# Nanobody variants against a lytic transglycosylase domain-containing protein

The target is a lytic transglycosylase domain-containing protein from Sphingomonadaceae.

Target sequence: MARTSPALAQEFELARCIRRVAGGRTWLEKTLWGLRDQEGGWNGAQILNSDGSFDLGPLQINSRWISRIAVMTDRPAASVRWWLVHDTCFNVDAARWIFLSGLGPRVDYWRAVGAYHSPTVWRQRMYASGVADRLQRRFGPAIFSSRGRIR

Starting nanobody, numbered sequentially along the chain: ELQLVESGGGLVQAGGSLTVSCAASGRTSSIDYMAWSRQAPGKERELVAGIYFIGFTYYADTVKGRFTISRDNAKNTLYLQMNSLKPEDTAMYYCAARVITFGSILGSYYYWGQGTQVTVSG

Predicted complex (target, then binder):
Amino acid sequence: MARTSPALAQEFELARCIRRVAGGRTWLEKTLWGLRDQEGGWNGAQILNSDGSFDLGPLQINSRWISRIAVMTDRPAASVRWWLVHDTCFNVDAARWIFLSGLGPRVDYWRAVGAYHSPTVWRQRMYASGVADRLQRRFGPAIFSSRGRIR
Amino acid sequence: ELQLVESGGGLVQAGGSLTVSCAASGRTSSIDYMAWSRQAPGKERELVAGIYFIGFTYYADTVKGRFTISRDNAKNTLYLQMNSLKPEDTAMYYCAARVITFGSILGSYYYWGQGTQVTVSG
């Protein structure tokens, strides 16, 4: 019996988690794929940053978020870290929460995309441009409306 | 459940200052955005200022430079410092909080307080 390759199995798990977490919102489902493609993480990833923090799992959740997530979920910090590294749906849900926390009335979509990566405006603009390129690559140029919104 | 209670409203002369507060109680750990809105008699409610957990702030053009929003996470309290008050600032001021749930299918809810009256005379 043919078996799915490890890389394809990871993509299927990501797709299932992204769809569940997006909750029927196609624009959010696509956004999460753009973030994932830009971050380039994988299940089990723990990438050390120059400031001593880590980027964790498929969507590269920064370890600075562990304490806030631990408070929100009423779970030990060590457990949250483990789930961010090894639980794909938990990692994707953390990414969803971080992104949506920067999105709201009077906040541009692309500003919220950039804020996922950095509080620094020039880094936000660079990151948002990268995500836009990833979205076009995955979904084609018709993904954006004439006003730059995701269809 | 989340409850918001505003306080600190009152009568103040034009040019004066006032701070209004909003105490949040209940499940406050999921609040990702808080805001002040206001409604004058006969007018629609308008967003005055907002503060996101991640640090963004928003101010309506009519209050920029005069009002400052801040949040004390330890006390679960939102503040609006209002300086250089004008008669046009007279309104009922409402606190709002947005909750985005973690670990479940989407739930984004806004909770509102009962309001505190600010009256600017002169």
């Amino acid at each position: 019996m043919a078996r799915t390759s490890p890389a394809l199995a990871q993509e299927f798990e990501l797709a299932r988690c992204i769809r569940r977490v997006a909750g029927g919102r196609t624009w959010l489902e696509k956004t999460l794929w753009g973030l994932r493609d830009q971050e380039g993480g994988w299940n089990g990833a723990q990438i050390l940053n120059s400031d001593g923090s880590f980027d964790l799992g498929p969507l590269q959740i920064n370890s600075r978020w562990i304490s806030r997530i631990a408070v929100m979920t009423d779970r030990p910090a060590a457990s949250v870290r483990w789930w961010l590294v090894h639980d794909t749906c938990f990692n994707v849900d953390a990414a969803r929460w971080i992104f949506l926390s920067g999105l709201g009335p009077r906040v541009d979509y692309w500003r919220a995309v950039g804020a996922y990566h950095s509080p620094t405006v020039w880094r936000q603009r660079m990151y948002a441009s990268g995500v836009a390129d990833r979205l076009q690559r995955r979904f084609g140029p018709a993904i954006f409306s004439s006003r730059g919104r995701i269809r | 459940e989340l409850q918001l209670v505003e306080s600190g409203g009152g009568l103040v002369q034009a040019g004066g200052s006032l701070t209004v507060s909003c105490a949040a109680s209940g499940r406050t750990s999921s609040i990702d955005y808080m805001a002040w809105s206001r409604q004058a008699p006969g007018k629609e409610r308008e967003l005055v200022a907002g503060i996101y957990f991640i640090g963004f702030t928003y101010y309506a053009d009519t209050v920029k430079g005069r009002f400052t929003i801040s949040r004390d996470n330890a006390k679960n309290t939102l503040y609006l410092q209002m300086n250089s008050l004008k008669p046009e600032d007279t309104a009922m001021y409402y606190c709002a909080a947005r909750v985005i749930t973690f670990g479940s299918i989407l739930g984004s809810y806004y909770y509102w307080g009962q309001g505190t009256q600010v009256t600017v005379s002169g």

All structures and outcomes described here are predicted, and none comes from measurement.

1. For Phe53Gln + Ile54Thr + Phe102Ile, predicted binding deteriorates sharply relative to the starting design. Originally, binder Phe53 lies against target Trp65, Arg68 and Trp97, binder Ile54 against target Ser101 and Gly102, and binder Phe102 among helical target residues including Ile69, Phe90 and Trp97. The mutant cannot be placed reliably. Loss of nonpolar surface is a plausible cause, though no single mutation can be blamed.

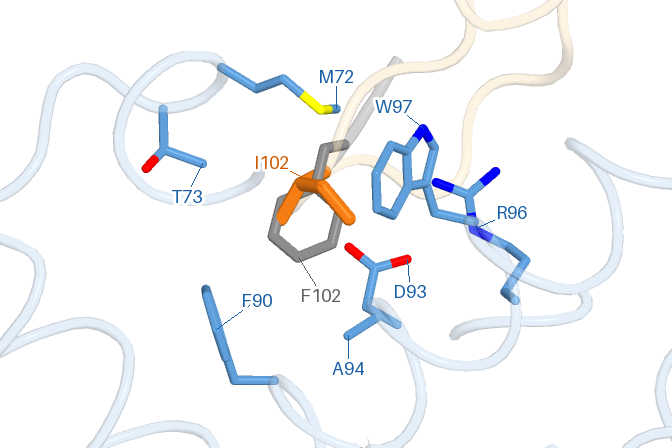
Phe102Ile, with the old side chain in gray, the new one in orange and target residues, including Met72, Phe90 and Trp97, in blue. Dashes in these pictures mark polar contacts in a single prediction; the description keeps to bonds found in a majority of the models.

2. The Tyr52Phe mutant is assessed next, and its predicted binding is stronger than that of the starting design. Removing the hydroxyl costs a hydrogen bond to the backbone of target Pro105, but the ring keeps target Gly104 and Val107 and adds Gly102 and Leu103. A closer fit to this stretch may outweigh the lost bond. The mutant becomes the current lead.

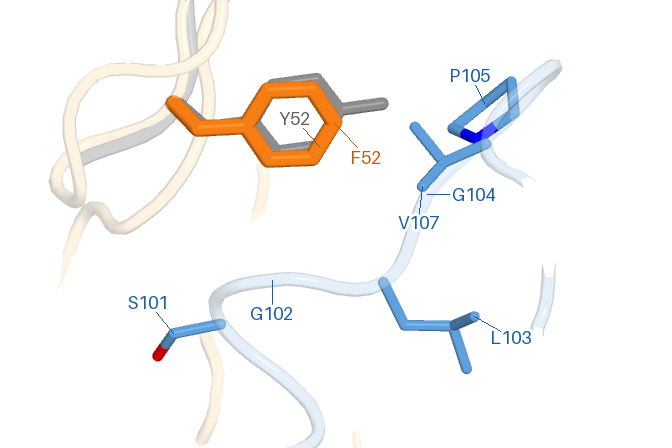
Tyr52Phe beside target Gly102, Leu103, Gly104, Pro105 and Val107.

3. On this prediction, Ile105Tyr + Leu106Phe would make binding stronger, and both are carried forward. The old residues only graze the target. Binder Tyr105 finds no lasting partner, whereas Phe106 rests on target Val21, Asp93 and Arg96 and hydrogen-bonds through its backbone to target Arg25. Binder Phe53 loses contact with target Trp97. The new packing suggests a benefit from the ring at position 106, but neither mutation is tested alone.

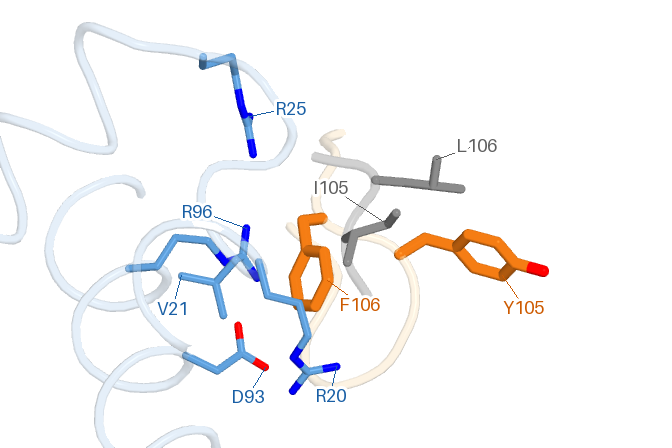
Leu106Phe and Ile105Tyr with target Arg20, Val21, Arg25, Asp93 and Arg96.

4. As for Ile54Phe + Ile100Leu + Ser108Glu, the binder is expected to bind far worse than the current lead. Binder Phe54 keeps target Trp65 and Ser101 but loses Gly102, while binder Leu100 retains the isoleucine's contacts and adds target Ser101. Binder Glu108 gains a salt bridge to target Arg25 and touches target Leu100. These mostly favorable-looking contacts do not explain the decline.

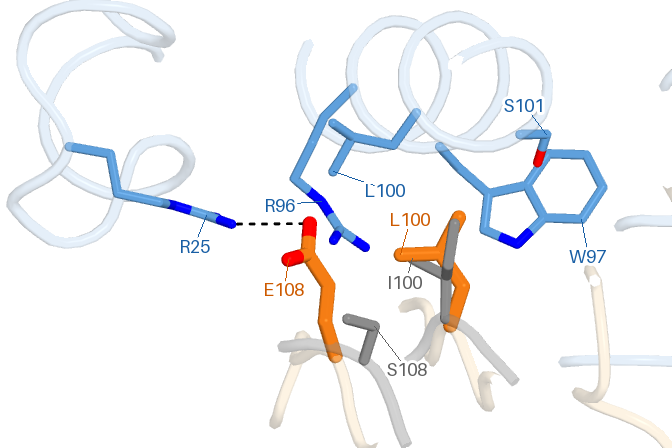
Ile100Leu and Ser108Glu with target Arg25, Trp97, Leu100 and Ser101.

5. With Ser30Ile + Phe102Thr + Phe106Asn, computed binding deteriorates greatly relative to the current lead, and no dependable binding geometry emerges. Binder Ser30 is peripheral, but Phe102 and Phe106 cover target helical surfaces around Phe90 and Val21, respectively. Small polar side chains probably cannot replace that packing, although their separate effects are unknown.

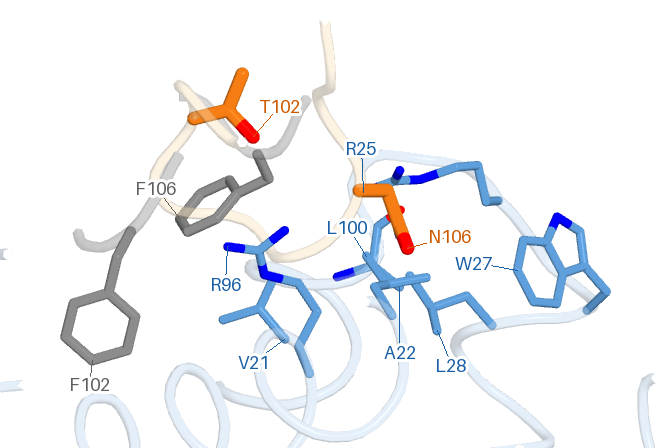
Phe102Thr and Phe106Asn, laid onto the earlier design's pose, with target Val21, Arg25, Arg96 and Leu100.

6. The Phe52Asn + Ile100Leu mutant has weaker predicted binding than the current lead. Binder Asn52 exchanges ring packing on target Gly102, Gly104 and Val107 for hydrogen bonds to the backbone of target Ser101 and Gly102. Binder position 100 keeps its contacts. Elsewhere, binder Leu47 and Phe53 gain packing, while binder Arg98 loses its bond to the backbone of target Leu103. The gains apparently fail to offset the losses.

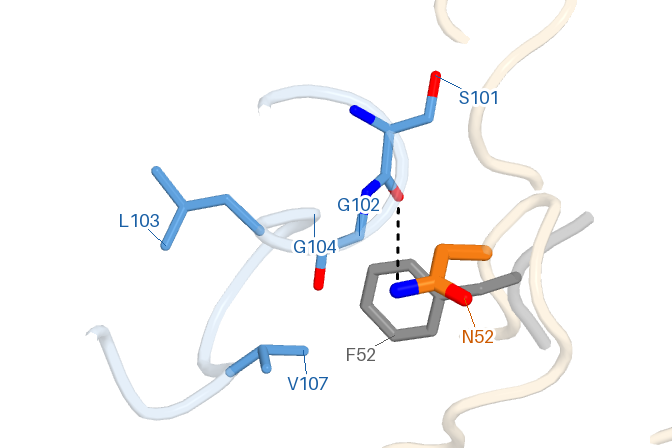
Phe52Asn beside target Ser101, Gly102, Gly104 and Val107.

7. In the model, Phe52Asn + Ile54Phe + Ile100Leu makes binding stronger, and this mutant becomes the current lead. Binder Asn52 bonds to the backbone of target Ser101, Gly102 and Gly104, and binder Phe54 reaches target Ile98 as well as Trp65, Ser101 and Gly102. Binder Ile31 and Arg98 lose hydrogen bonds. Only Ile54Phe separates this mutant from mutant 6, so the larger ring helps in this setting. Because it also appears in mutant 4, its benefit may depend on having the smaller asparagine at position 52, though that comparison also involves position 108.

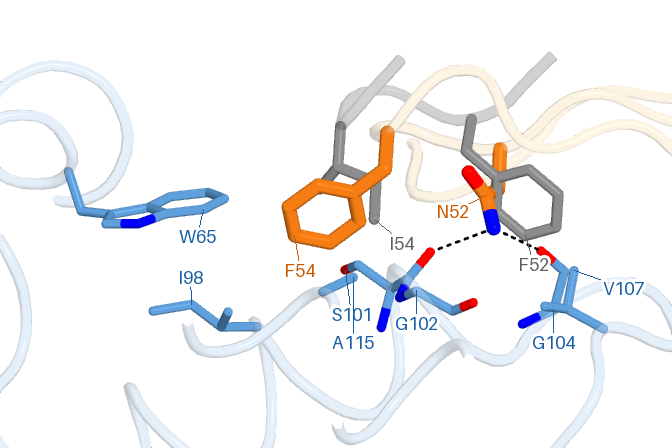
Phe52Asn and Ile54Phe with target Trp65, Ile98, Ser101, Gly102 and Gly104.

8. With Ser29Gly + Leu100Asp + Tyr105Leu, the binder ends up binding far worse in the prediction. Binder Asp100 forms a salt bridge with target Arg96 but gives up packing on target Leu100 and a backbone hydrogen bond to target Trp97. Binder Gly29 loses target Val71, and binder Leu105 lacks the contacts that the current lead's tyrosine makes with target Arg20, Val21 and Arg25. A charge on a nonpolar patch may be costly, but the losses are spread across several sites.

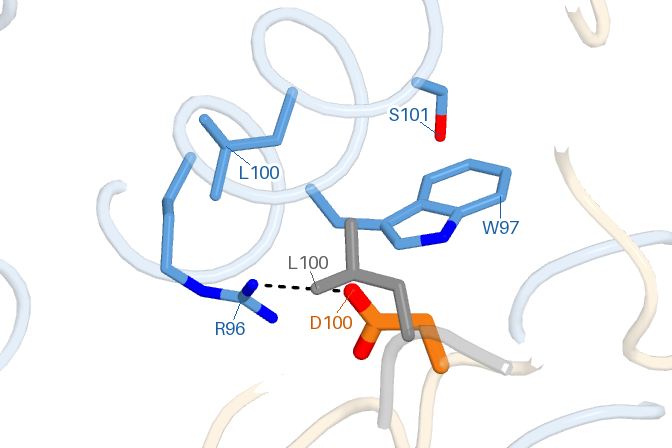
Leu100Asp with target Arg96, Trp97, Leu100 and Ser101.

9. For Tyr33Asp + Ile51Arg + Phe102Leu, predicted binding deteriorates severely, leaving no trustworthy model of the complex. In the current lead, binder Tyr33 covers target Gly104 and Pro105, and binder Ile51 just brushes the latter. Leucine may fill the site of binder Phe102 less well than a flat ring, but either new charge could also be responsible.

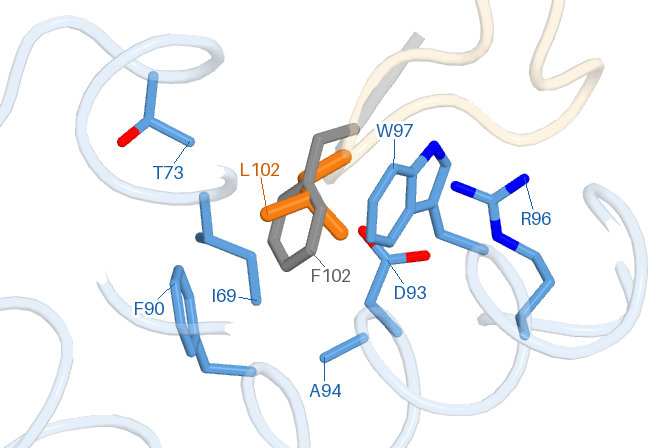
Phe102Leu among target Ile69, Thr73, Phe90, Ala94 and Trp97.

10. The next mutant is Ser30Ala + Tyr58Ile + Gly103Ile, and its computed binding is much weaker than that of the current lead. Binder position 30 stays marginal. Binder Ile58 still touches target Arg106 but cannot supply the tyrosine's hydrogen bond. Binder Ile103 keeps the backbone bond to target Asp93 and adds contact with target Phe90. The missing bond, or strain from replacing a flexible glycine, may outweigh that addition.

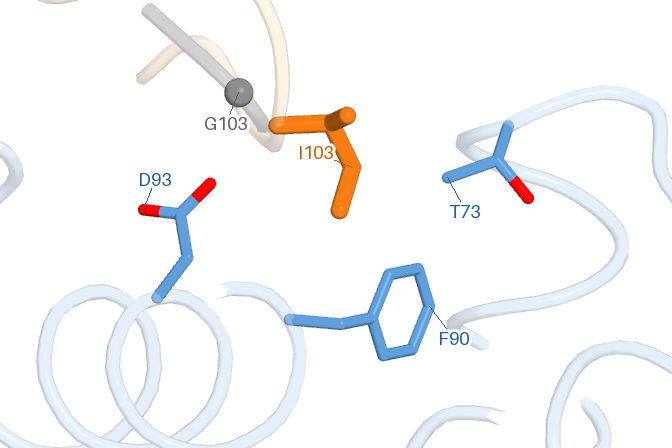
Gly103Ile beside target Thr73, Phe90 and Asp93.

11. On this prediction, Phe102Lys would make binding far weaker. The binder's phenylalanine sits among target Ile69, Thr73, Phe90, Asp93, Ala94 and Trp97, and with lysine there the binder has no reliable placement. This single mutation shows that the position matters in its own right. The largely hydrophobic site probably disfavors a flexible, charged chain despite the nearby aspartate.

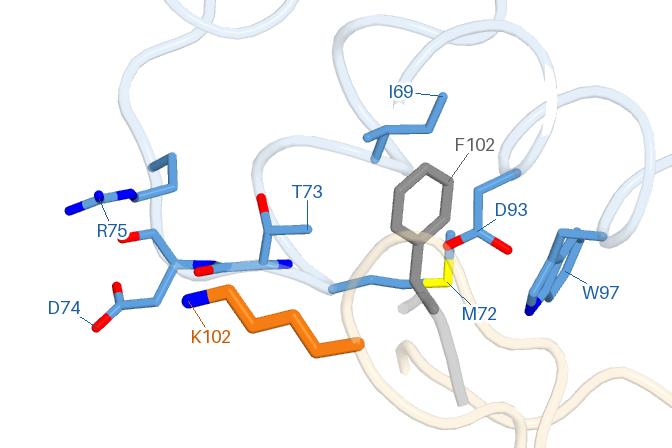
Phe102Lys, laid onto the earlier design's pose, with target Ile69, Met72, Thr73, Asp93 and Trp97.

12. As for Phe56Met + Leu100Lys + Phe102His, the binder is predicted to bind far worse, and its new contacts cannot be assigned with confidence. The mutations remove the ring lying on target Val107, Arg111 and Ala115, put a charge where leucine meets target Trp97 and Leu100, and make binder position 102 more polar. Each could plausibly weaken hydrophobic packing.

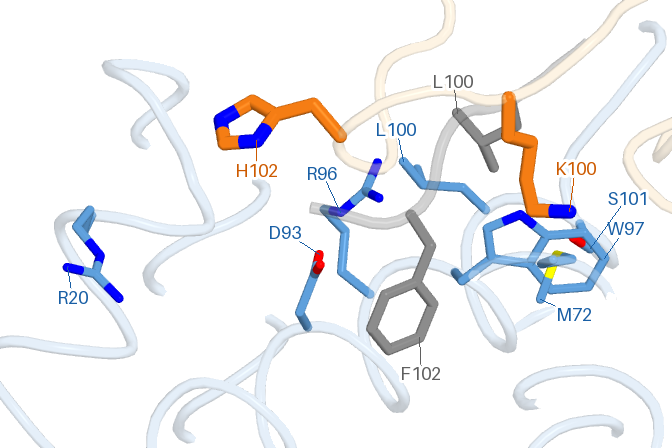
Phe102His and Leu100Lys, laid onto the earlier design's pose, with target Asp93, Arg96, Trp97 and Leu100.

13. With Ile51Trp + Phe54Ser + Thr101Trp, modelled binding deteriorates sharply against the current lead, and the arrangement of the complex is uncertain. Serine is probably too small to replace binder Phe54 against target Trp65 and Ile98. The bulky tryptophans may also distort their loops, including the backbone through which binder Thr101 bonds to target Arg96.

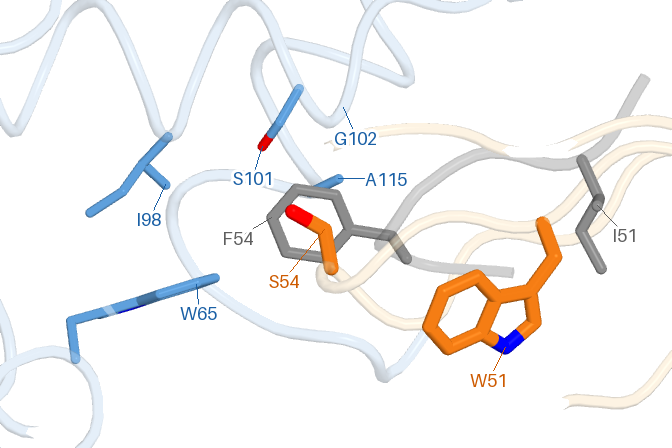
Phe54Ser and Ile51Trp with target Trp65, Ile98, Ser101, Gly102 and Ala115.

14. The Asn52Phe + Phe54Ile + Leu100Val mutant is computed to bind much more weakly than the current lead and adopts no convincing pose. It undoes the pairing of binder Asn52 and Phe54 around target Ser101 and Gly102, yet differs from mutant 3 only by valine in place of isoleucine at position 100. The shorter side chain may reach target Trp97 and Leu100 poorly, though no contacts are available to confirm this.

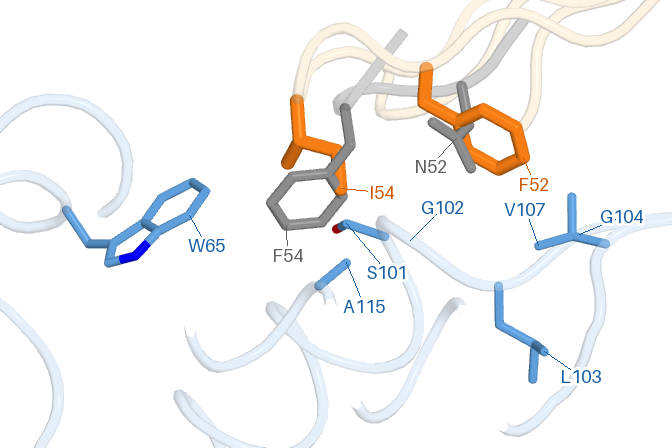
Asn52Phe and Phe54Ile with target Trp65, Ser101, Gly102, Gly104 and Val107.

15. According to the prediction, Asp32Ser + Phe106Tyr + Ser108Glu would make binding stronger, and the mutant becomes the current lead. Binder Ser32 stays against target Ser101. Binder Tyr106 lies on target Arg20 and Val21, whereas the preceding lead's phenylalanine meets only target Gly23. Binder Glu108 pairs with target Arg25, where serine has no lasting contact, and binder Phe54 now reaches target Ala115. Charge pairing and added packing may both contribute, but the same salt bridge occurs in mutant 4 and so does not guarantee a gain.

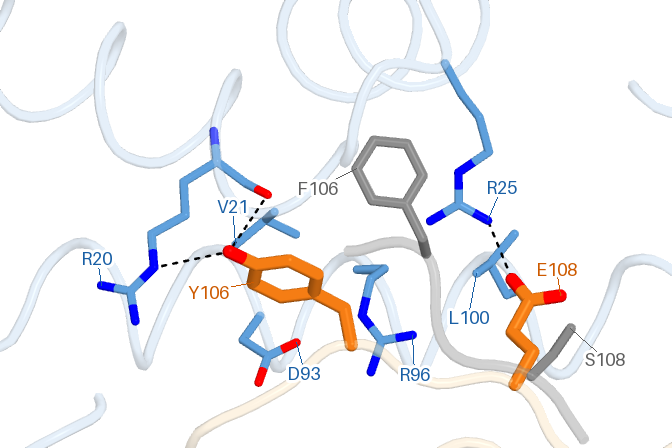
Phe106Tyr and Ser108Glu, with the old binder laid onto the new pose, near target Arg20, Val21 and Arg25.

16. With Ser29Asn + Gly50Phe + Phe56Leu, the binder ends up with worse predicted binding. Binder Asn29 adds contact with target Val71, and binder Phe50 with target Gly104, Pro105 and Val107. However, binder Leu56 keeps only target Arg111, and binder Asn52 loses its bond to target Gly104. The new ring may disturb its neighbors while leucine covers less of the target.

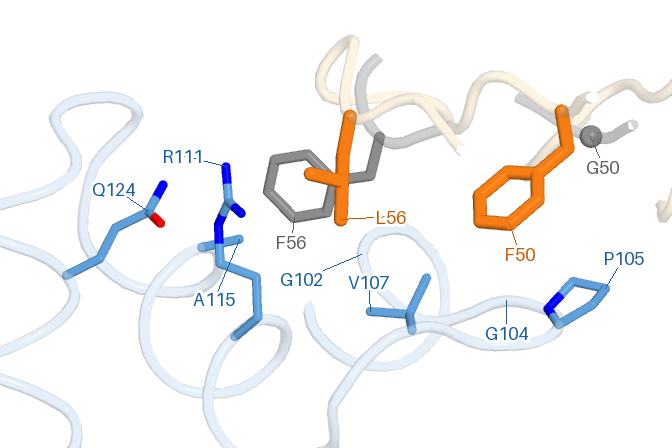
Phe56Leu and Gly50Phe with target Gly104, Pro105, Val107, Arg111 and Ala115.

17. For Ser104Val, predicted binding remains essentially unchanged, and the current lead is kept. Binder Ser104 only skims target Arg20, and valine makes no persistent contact, consistent with a side chain that contributes little to the interface.

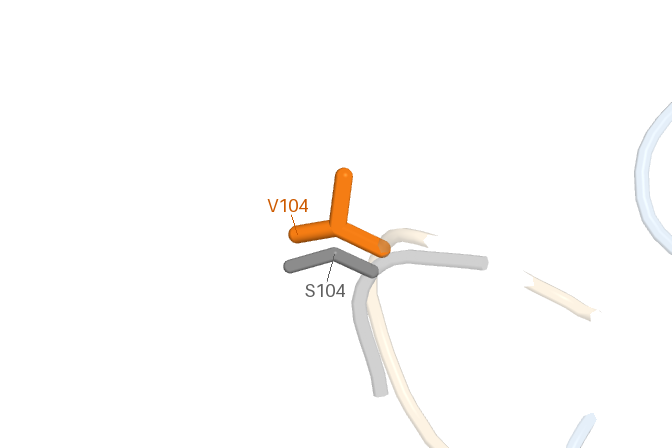
Ser104Val, with no target residue close enough to be drawn.

18. The Phe53Glu + Tyr106Leu + Glu108Asp mutant shows weaker computed binding than the current lead. Binder Glu53 forms a salt bridge with target Arg68 and keeps target Trp65 and Ser101, but loses Trp97. Binder Leu106 and Asp108 both disengage, the aspartate perhaps being too short to reach target Arg25. The new charge pair apparently does not compensate.

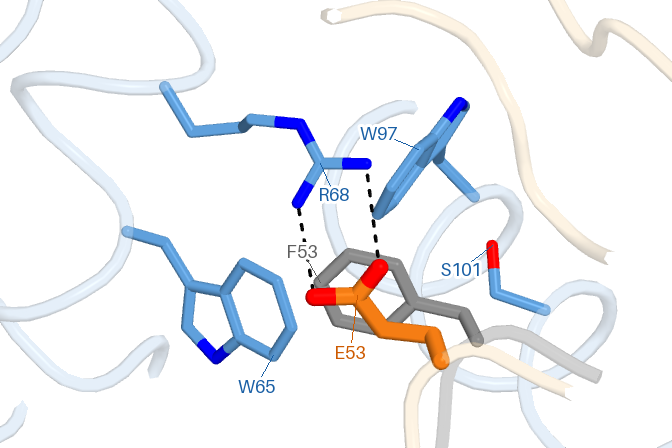
Phe53Glu with target Trp65, Arg68, Trp97 and Ser101.

The best design overall is mutant 15, which is predicted to bind far better than the start and has a confidently modelled interface. It carries Asp32Ser + Tyr52Asn + Ile54Phe + Ile100Leu + Ile105Tyr + Leu106Tyr + Ser108Glu.

Final sequence: ELQLVESGGGLVQAGGSLTVSCAASGRTSSISYMAWSRQAPGKERELVAGINFFGFTYYADTVKGRFTISRDNAKNTLYLQMNSLKPEDTAMYYCAARVLTFGSYYGEYYYWGQGTQVTVSG

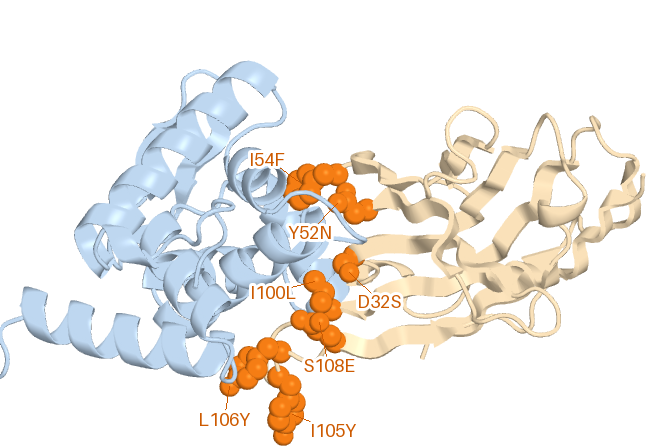
The whole final complex, with the target in pale blue, the binder in pale orange and the side chains that differ from the start as orange spheres.

The predictions favor a binder that covers the target's helices with aromatic and aliphatic side chains. In CDR3, Phe102 fills the site lined by target Ile69, Phe90 and Trp97, and binder Leu100 lies on target Trp97 and Leu100. The backbones of binder Thr101 and Gly103 bond to target Arg96 and Asp93. In CDR2, the favored arrangement places Phe53 and Phe54 against target Trp65, with a compact binder Asn52 bonding to the target backbone. Binder Phe56 covers target Val107, Arg111 and Ala115, and binder Tyr58 bonds to target Arg106. Near target Arg20, Val21 and Arg25, the predictions favor an aromatic residue at binder position 106 and glutamate at 108, although these are tested only in combinations.

The clearest thing to avoid is replacing binder Phe102: lysine alone is predicted to be very damaging, and every combination lacking this phenylalanine also fares badly. Combinations that put a charge or a shorter side chain at binder position 100, remove the rings at 53, 56 or 58, or add bulk at Gly50 or Gly103 are also disfavored, with less certain attribution. Positions 52 and 54 are best judged together, and an added salt bridge is not in itself a sign of stronger predicted binding.